A loop tyrosine, set beside a helical lysine, is the most distinctive residue of the site considered here on a PTS EIIB type-3 domain-containing protein from Erysipelotrichales. The binder is an antibody Fv. All structures and binding outcomes that follow are computed, not measured.

The target sequence is: MIKAILVCTQGMSTNIMKMKIEEAAKNDQKELDIQAVGLDELDTYLKGTDIVILGPQIKYAEKMIREQLDKVDSQILMMCMEPADFGLMRGTVVYQKMLDCLKQQ

The starting design is: VH: QVQLVQSGAEVKKPGASVKVSCKAFGYTSTYSVVHWVRQAPGQGLEWVGWILIASGDSKYAQKFQGRVTMTRDTSISTAYMELSRLRSDDTAVYYCARVPLTLSPELKTVWGQGTMVTVSS VL: DIQMTQSPSSVSASVGDRVTIACRASQDIYNFLNWYQQRPGKAPQLLIYAADNLESGVPSRFSGSGSGTDFTLTINSLQPEDFATYYCQQDADEELTFGGGTKLEIK

Predicted structure:
């Protein structure tokens, strides 16, 4: 099972993206646990997480988030979602990029 | 729920510096970014830069590089913008705007009331 | 740097009218476009984020549309409180760029 965190700032758009990534995982017959959080909740979910996916609106905090991840477990992967993928709700594309990131381990 | 209160108006001579403060009241979280935006009299809005409150990381618009410094003091929930080597065309109202980096739908972008900075000989 | 162009620079309209304001970006900004309202002597207030999402508390007579490089703010059935200056603003990169503004005046 893949454990992922989606870090974003807009509740409705983030929930739609989360659901589309979940749908992509279901269609690929993969077990995925993905939680959508804001920056204030991130630390609560980090333990045991495989990958953190940053929404484009949280990019301000990319450096800070990497430092937080390293304090918990330097093996936690991080990727930034492309603005087009978020803006066009490309859940399948984001899912596949997540898989590609995980394979590099 | 969050209110931003900025420091008072300032009159400066060319070549001086100004430091504007922006204090947050109400729910005060370090999970936010503060933007500084200015507006010259009768003109539009111009972005100056941002500061990430939790880390102190910042980014400035290119035209202000080398003249602006943004800082914060999280113990008093206050962000600062300092602009040096002032010119007459720096005369403007300077706004701070706080953007929450949370998912809570109750938390919104909030603007300060503005600080008039006048630069005259 | 992303350039934002607004048109018209001003518009005169009457209460009850429908007004549209255009905004164009110099490059693709997808849906990373916000609309602000600024009344005289006041700070700007966010109306619309991500091209077409109303901020909490904003009346439904406001709507946004567009994606890519061309965006529109529409105000249906203008009210007296809607006479203000409107700005588009992009946040597709870490920098904020505003349009030049559109002043909406009472006819």
């Amino acid at each position: 099972m893949i454990k992922a965190i989606l870090v974003c700032t807009q509740g409705m758009s983030t929930n739609i993206m989360k659901m589309k990534i979940e749908e992509a995982a279901k269609n690929d017959q993969k077990e995925l646990d993905i939680q959508a959080v804001g920056l204030d909740e991130l630390d609560t979910y980090l333990k045991g997480t495989d990958i953190v996916i940053l929404g484009p609106q949280i990019k301000y905090a990319e450096k800070m988030i990497r430092e937080q991840l390293d304090k918990v477990d330097s093996q936690i992967l991080m990727m930034c979602m492309e603005p087009a993928d978020f803006g066009l709700m490309r859940g399948t594309v984001v899912y596949q990029k997540m898989l590609d990131c995980l394979k590099q381990q | 729920q969050v209110q931003l209160v900025q420091s008072g108006a300032e009159v400066k001579k060319p070549g001086a510096s100004v430091k504007v403060s922006c204090k947050a009241f109400g729910y005060t979280s370090t999970y936010s970014v503060v933007h500084w935006v200015r507006q010259a009299p009768g003109q539009g809005l111009e972005w100056v830069g941002w500061i990430l409150i939790a880390s102190g990381d910042s980014k400035y618009a290119q035209k202000f590089q080398g003249r602006v410094t943004m800082t914060r003091d999280t113990s008093i929930s206050t962000a600062y913008m300092e602009l040096s080597r002032l010119r007459s065309d720096d005369t403007a109202v300077y706004y701070c705007a706080r953007v929450p980096l949370t998912l809570s739908p109750e938390l919104k972008t909030v603007w300060g009331q503005g600080t008039m900075v006048t630069v005259s000989s | 740097d992303i350039q934002m162009t607004q048109s018209p620079s001003s518009v005169s309209a009457s209460v009850g009218d429908r007004v549209t304001i255009a905004c164009r970006a110099s490059q693709d900004i997808y849906n990373f476009l916000n609309w602000y309202q600024q009344r005289p002597g006041k700070a700007p207030q966010l109306l619309i984020y991500a091209a077409d999402n109303l901020e909490s508390g904003v009346p439904s007579r406001f709507s946004g549309s567009g994606s890519g490089t061309d965006f529109t703010l529409t105000i249906n059935s203008l009210q007296p409180e809607d006479f203000a200056t409107y700005y588009c603003q992009q946040d597709a990169d870490e920098e904020l760029t505003f349009g030049g503004g559109t002043k909406l005046e009472i006819k």

Numbering runs sequentially along each chain, not by an antibody convention. Binder residues carry the prefix VH or VL, and unprefixed residues belong to the target. At the start, the tyrosine, Tyr60, lies among VH Val33, VH His35, VH Trp50 and VH Leu101. CDR-H3 also reaches the surface around Thr9 and Val37, CDR-H2 covers Met64, and CDR-L1 meets the helical stretch from Pro83 to Gly87. Each candidate is made from the incumbent, the best design so far, and compared with it.

The first candidate combines VH L103F with VL D93Y, and for binding to the target the pair is predicted to be severely detrimental. VH Leu103 in CDR-H3 originally fits against Cys8, Thr9, Thr14 and Ala36 through Gly38, whereas VL Asp93 in CDR-L3 has no consistent partner. The mutant cannot be placed reliably on the target. A rigid ring may crowd the leucine's niche, but either mutation could be responsible.

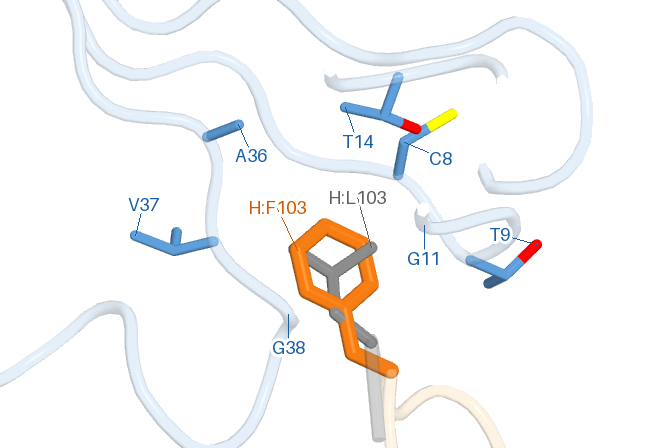
VH L103F beside Cys8, Thr9, Thr14 and Val37, with the old side chain gray, the new one orange and target residues blue. These views use one predicted model apiece and draw its polar contacts as dashes; the description keeps to bonds found in a majority of the models.

As far as binding the target goes, VL N31F is computed to be neutral. In CDR-L1, the asparagine touches Gly87, and the phenylalanine extends to Phe86 and Met89 as well. Elsewhere, VH His35 loses its packing against Tyr60. The wider reach brings no evident advantage, and the starting design remains the incumbent.

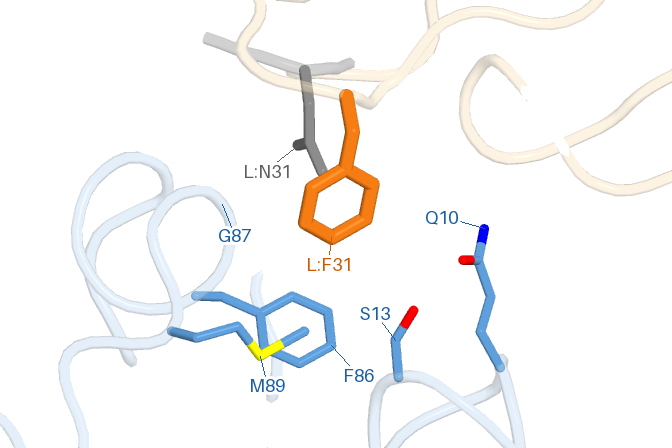
VL N31F with Phe86, Gly87 and Met89.

With the incumbent as the baseline, VH L103M leaves predicted affinity about level. Methionine preserves the leucine's contacts except that with Cys8, while VH Leu101 loses Thr9. A flexible hydrophobic chain seems an adequate substitute here, but the mutation is not adopted.

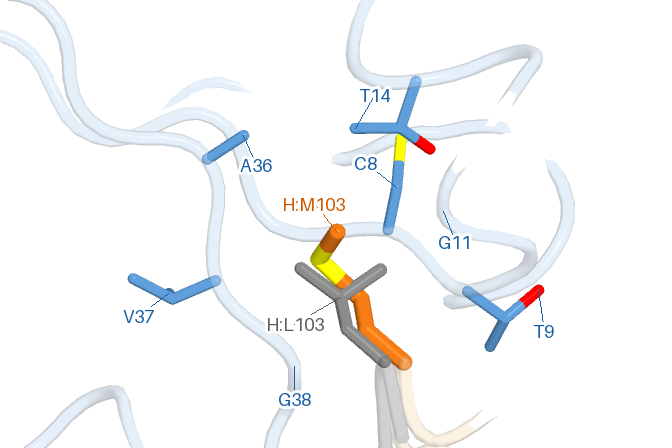
VH L103M with Cys8, Thr9, Thr14 and Ala36 through Gly38.

Under VL E94T, modelled binding to the target is better. The CDR-L3 glutamate rests against Lys59 without forming a salt bridge, whereas threonine touches both Lys59 and Tyr60. Its compact, branched side chain plausibly fits this corner better than a long acidic one. VH Tyr31 also gains Met64, and VH Leu101 loses Ile58. This candidate becomes the incumbent.

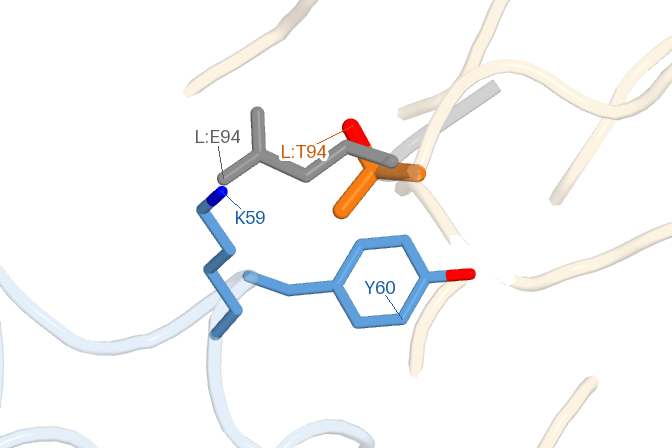
VL E94T with Lys59 and Tyr60.

For binding to the target, VL F32P is predicted to be strongly detrimental. The incumbent's CDR-L1 phenylalanine lies against Pro56 and Pro83, whose rings are natural partners for an aromatic face. With proline, no dependable bound arrangement emerges, perhaps because the mutation both removes that face and constrains the loop backbone. The phenylalanine stays.

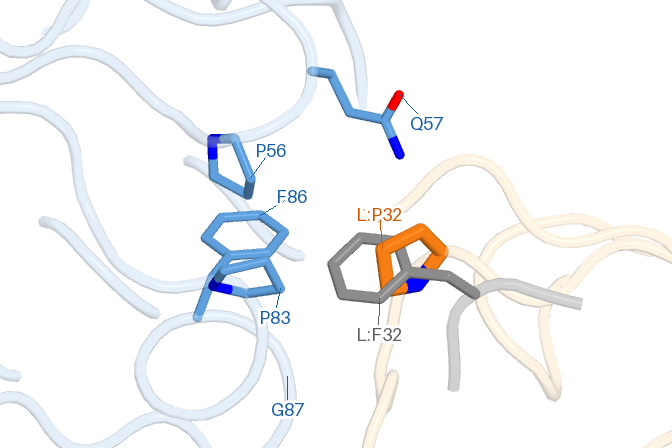
VL F32P with Pro56, Pro83 and Phe86.

As far as computed binding goes, VH V33L is highly detrimental. The CDR-H1 valine sits directly against Tyr60, and the leucine variant yields no trustworthy complex to inspect. Since both residues are hydrophobic, the likely difficulty is shape, with the longer leucine intruding on space the tyrosine needs. Valine is retained.

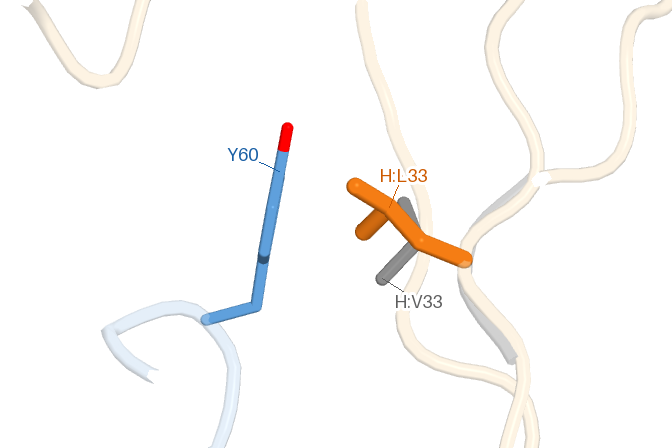
VH V33L with Tyr60, the variant laid onto the earlier design's pose.

Relative to the incumbent, VH T30I together with VH L103M raises predicted affinity. Neither residue at VH position 30 contacts the target consistently. VH Leu103, which in this background touches Cys8, Thr9, Val37 and Gly38, gives way to a methionine that loses Cys8 but adds Gln10, Thr14 and Ala36. VH Leu101 regains Ile58, and VH Tyr31 leaves Met64. Methionine alone was neutral in the starting design, so the gain may reflect an indirect effect of the isoleucine, the changed background or the combination. Both mutations are carried forward.

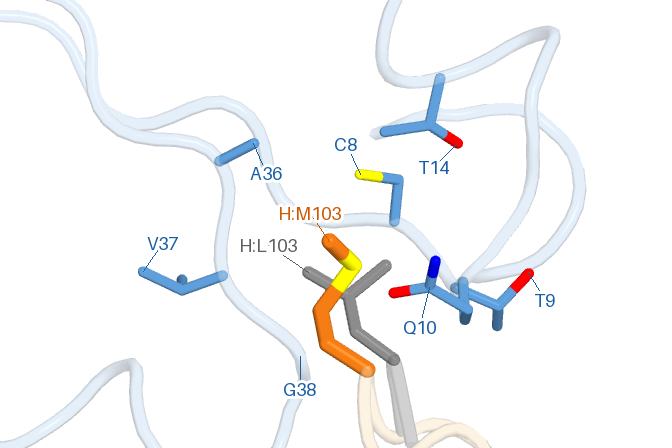
VH L103M with Thr9, Gln10, Thr14 and Ala36 through Gly38.

Under VL A92V, binding to the target is expected to be better. The CDR-L3 alanine only grazes Pro83, while valine settles against it, suggesting that the added methyl groups fill a small hydrophobic gap. VL Asp93 now forms a salt bridge with Lys59, VL Asn31 touches Gly87, and VH Leu101 exchanges Ile58 for Tyr60. The valine joins the incumbent.

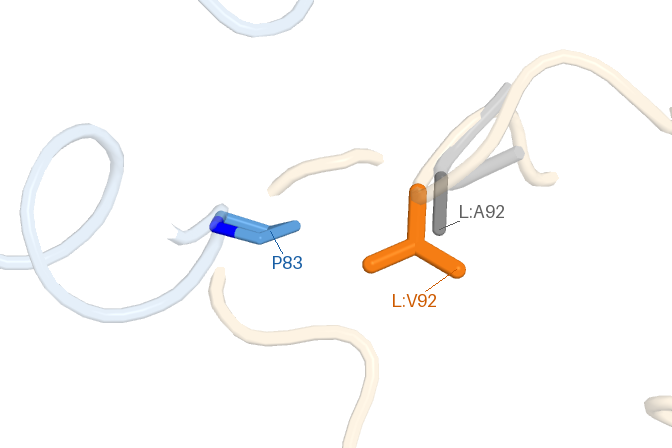
VL A92V with Pro83.

For binding to the target, VH S55A is predicted to be neutral. Serine and alanine both meet Met64 from CDR-H2, so the hydroxyl appears dispensable against this nonpolar side chain. The salt bridge from VH Asp57 to Lys63 disappears and VH Leu101 trades Tyr60 for Ile58, without clear net effect. The incumbent stands.

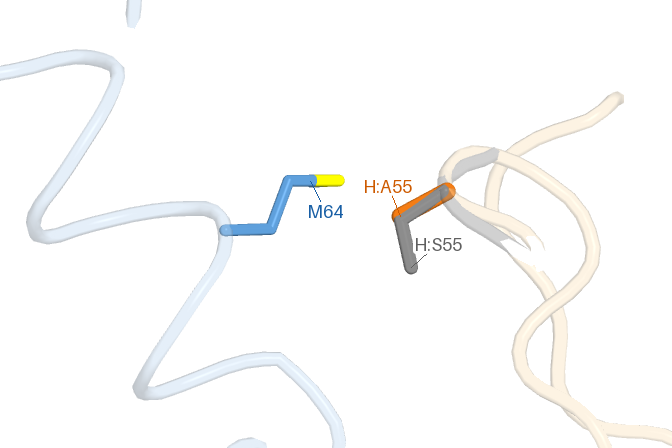
VH S55A with Met64.

As far as modelled binding goes, VL Y30F is neutral. Either ring lies against Pro83 and Ala84 from CDR-L1, and elsewhere VH Leu101 picks up Ile58. The tyrosine's hydroxyl probably contributes little on this nonpolar patch, but its removal offers no gain and is not kept.

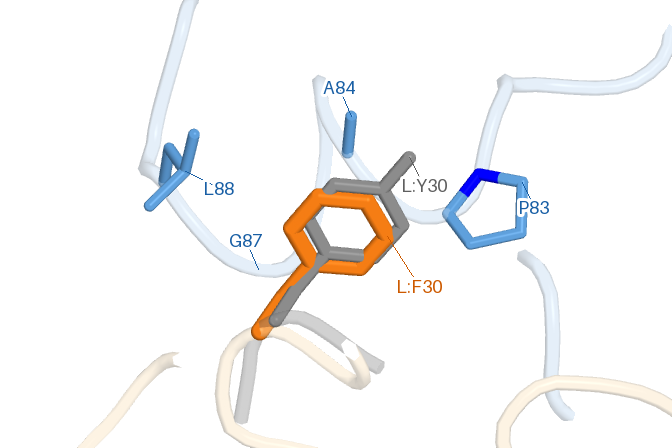
VL Y30F with Pro83, Ala84, Gly87 and Leu88.

With the incumbent as the baseline, pairing VH Y31L with VL Y30M lowers predicted affinity. Each replacement keeps its tyrosine's partners, Leu39 and Asp40 for VH and Pro83 and Ala84 for VL. However, the backbone hydrogen bonds from VH Leu101 to Leu39 and from VH Thr102 to Gln10 are lost, as is the contact of VH Met103 with Ala36. One or both rings may help seat CDR-H3 indirectly. Neither mutation is retained.

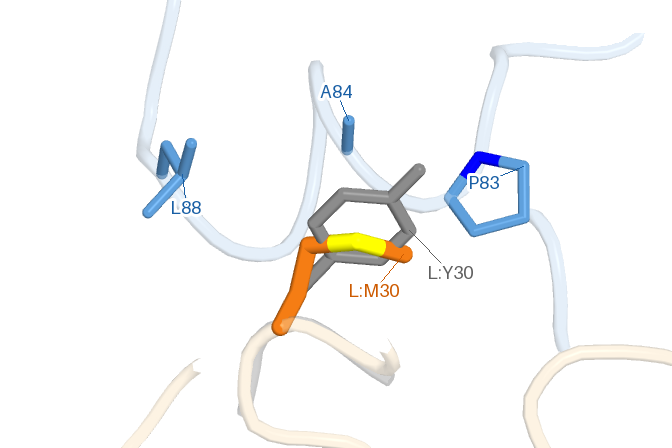
VL Y30M with Pro83, Ala84 and Leu88.

Under VL F32L, computed binding to the target is worse. Phenylalanine spans Pro56, Pro83 and Phe86, whereas leucine reaches only Pro83. The salt bridges from VH Asp57 to Lys63 and from VL Asp93 to Lys59 also lapse, although VH Leu101 gains Ile58. Together with the proline result, this suggests a need for a broad aromatic surface, and the incumbent is unchanged.

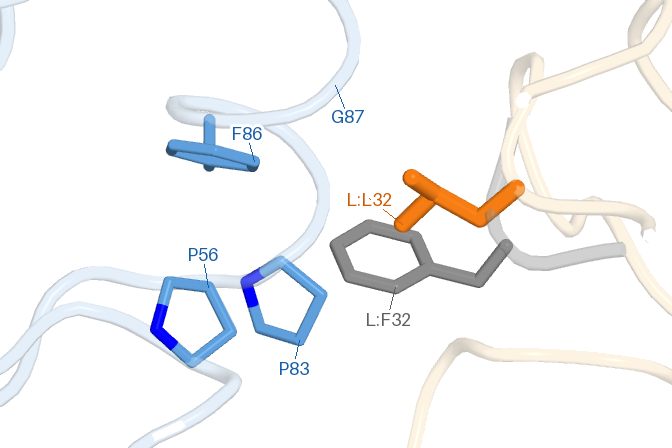
VL F32L with Pro56, Pro83 and Phe86.

For binding to the target, VH Y31W combined with VH M103E is predicted to be severely detrimental. Tryptophan keeps Leu39 and Asp40 and adds Ala61 and Met64, but VH Leu52 and VH Ser55 lose Met64, and VH Asp57 loses its bridge to Lys63. Glutamate retains Thr9 and Gln10 and forms hydrogen bonds to Thr14 and the Gly11 backbone, yet gives up the methionine's hold on Ala36 through Gly38. The bulky indole may displace CDR-H2, and stripping water from a carboxylate may cost more than its new bonds repay. These effects cannot be separated, and the candidate is set aside.

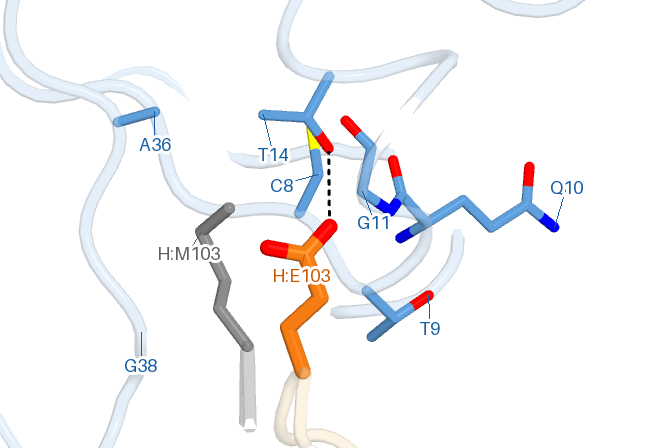
VH M103E with Thr9, Gln10, Gly11 and Thr14.

As far as binding the target goes, VL N31F in the present incumbent is computed to be neutral. The ring keeps the asparagine's contact with Gly87 and adds Ser13, Phe86 and Met89, while VL Tyr30 gains Gly87 and Leu88. The backbone hydrogen bond between VH Thr102 and Gln10 is lost. As before, a larger footprint brings no clear benefit, and asparagine remains.

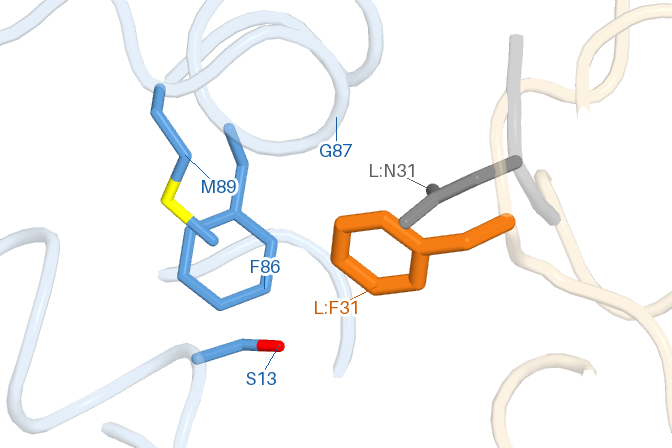
VL N31F with Ser13, Phe86, Gly87 and Met89.

Compared with the incumbent, VL T94A lowers predicted affinity. Alanine keeps the threonine's contact with Tyr60 but loses Lys59, and the salt bridges to Lys59 and Lys63 vanish, while VH Leu101 gains Ile58. Because glutamate touched only the lysine and alanine touches only the tyrosine, threonine's advantage may lie in engaging both. It is kept.

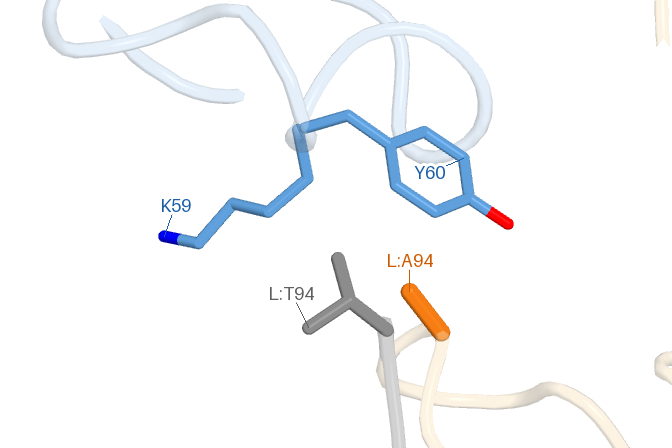
VL T94A with Lys59 and Tyr60.

Under VL Y30L, modelled binding to the target is worse. Leucine keeps the tyrosine's partners, Pro83 and Ala84, and even adds Leu88, so its own contacts do not explain the decline. Elsewhere, VL Asn31 leaves Gly87 and the backbone bond from VH Thr102 to Gln10 is lost. The tolerance of phenylalanine and the poorer showing of the pair containing methionine are consistent with a preference for a flat ring. Tyrosine stays.

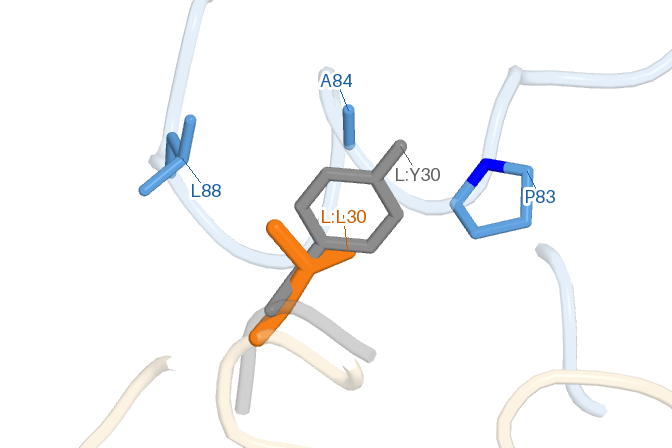
VL Y30L with Pro83, Ala84 and Leu88.

The best design overall therefore carries VH T30I, VH L103M, VL A92V and VL E94T. It ranks far above the starting design in predicted binding, and its interface is modelled with confidence.

Its sequence is: VH: QVQLVQSGAEVKKPGASVKVSCKAFGYTSIYSVVHWVRQAPGQGLEWVGWILIASGDSKYAQKFQGRVTMTRDTSISTAYMELSRLRSDDTAVYYCARVPLTMSPELKTVWGQGTMVTVSS VL: DIQMTQSPSSVSASVGDRVTIACRASQDIYNFLNWYQQRPGKAPQLLIYAADNLESGVPSRFSGSGSGTDFTLTINSLQPEDFATYYCQQDVDTELTFGGGTKLEIK

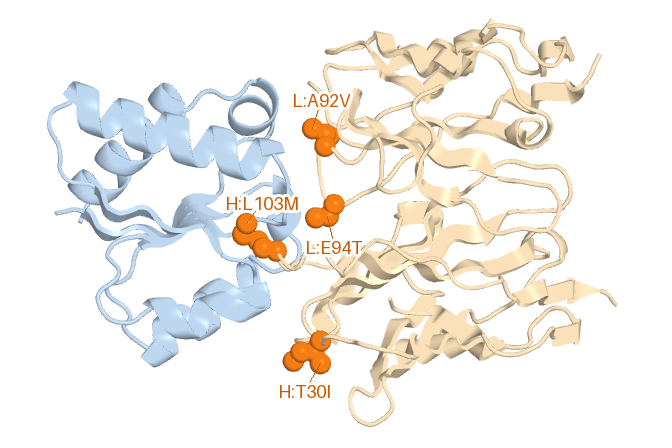
The whole final complex, with the target pale blue, the binder pale orange and the side chains that differ from the start as orange spheres.

The predictions favor a binder that fits closely around Tyr60, with a compact valine at VH 33 alongside VH His35 and VH Trp50, and a threonine at VL 94 that also reaches Lys59. Around Pro83, they favor phenylalanine at VL 32, an aromatic ring at VL 30 and valine over alanine at VL 92. Against the Ala36 and Val37 strand, VH 103 suits methionine or leucine, and the best design pairs methionine with isoleucine at VH 30. That design also keeps VH Tyr31 against Leu39 and Asp40, CDR-H3 backbone hydrogen bonds to Leu39 and Gln10, and aspartates opposite Lys59 and Lys63.

Phenylalanine at VL 31 and alanine at VH 55 are tolerated without predicted gain. The changes to avoid are lengthening VH 33, removing the rings at VL 30 or VL 32, and trimming VL 94 to alanine. A ring or a charge at VH 103, tyrosine at VL 93 and replacement of VH Tyr31 are also suspect, though seen only in paired mutations. On this target, the predictions favor side chains that match the local shape over those that merely touch more of the surface.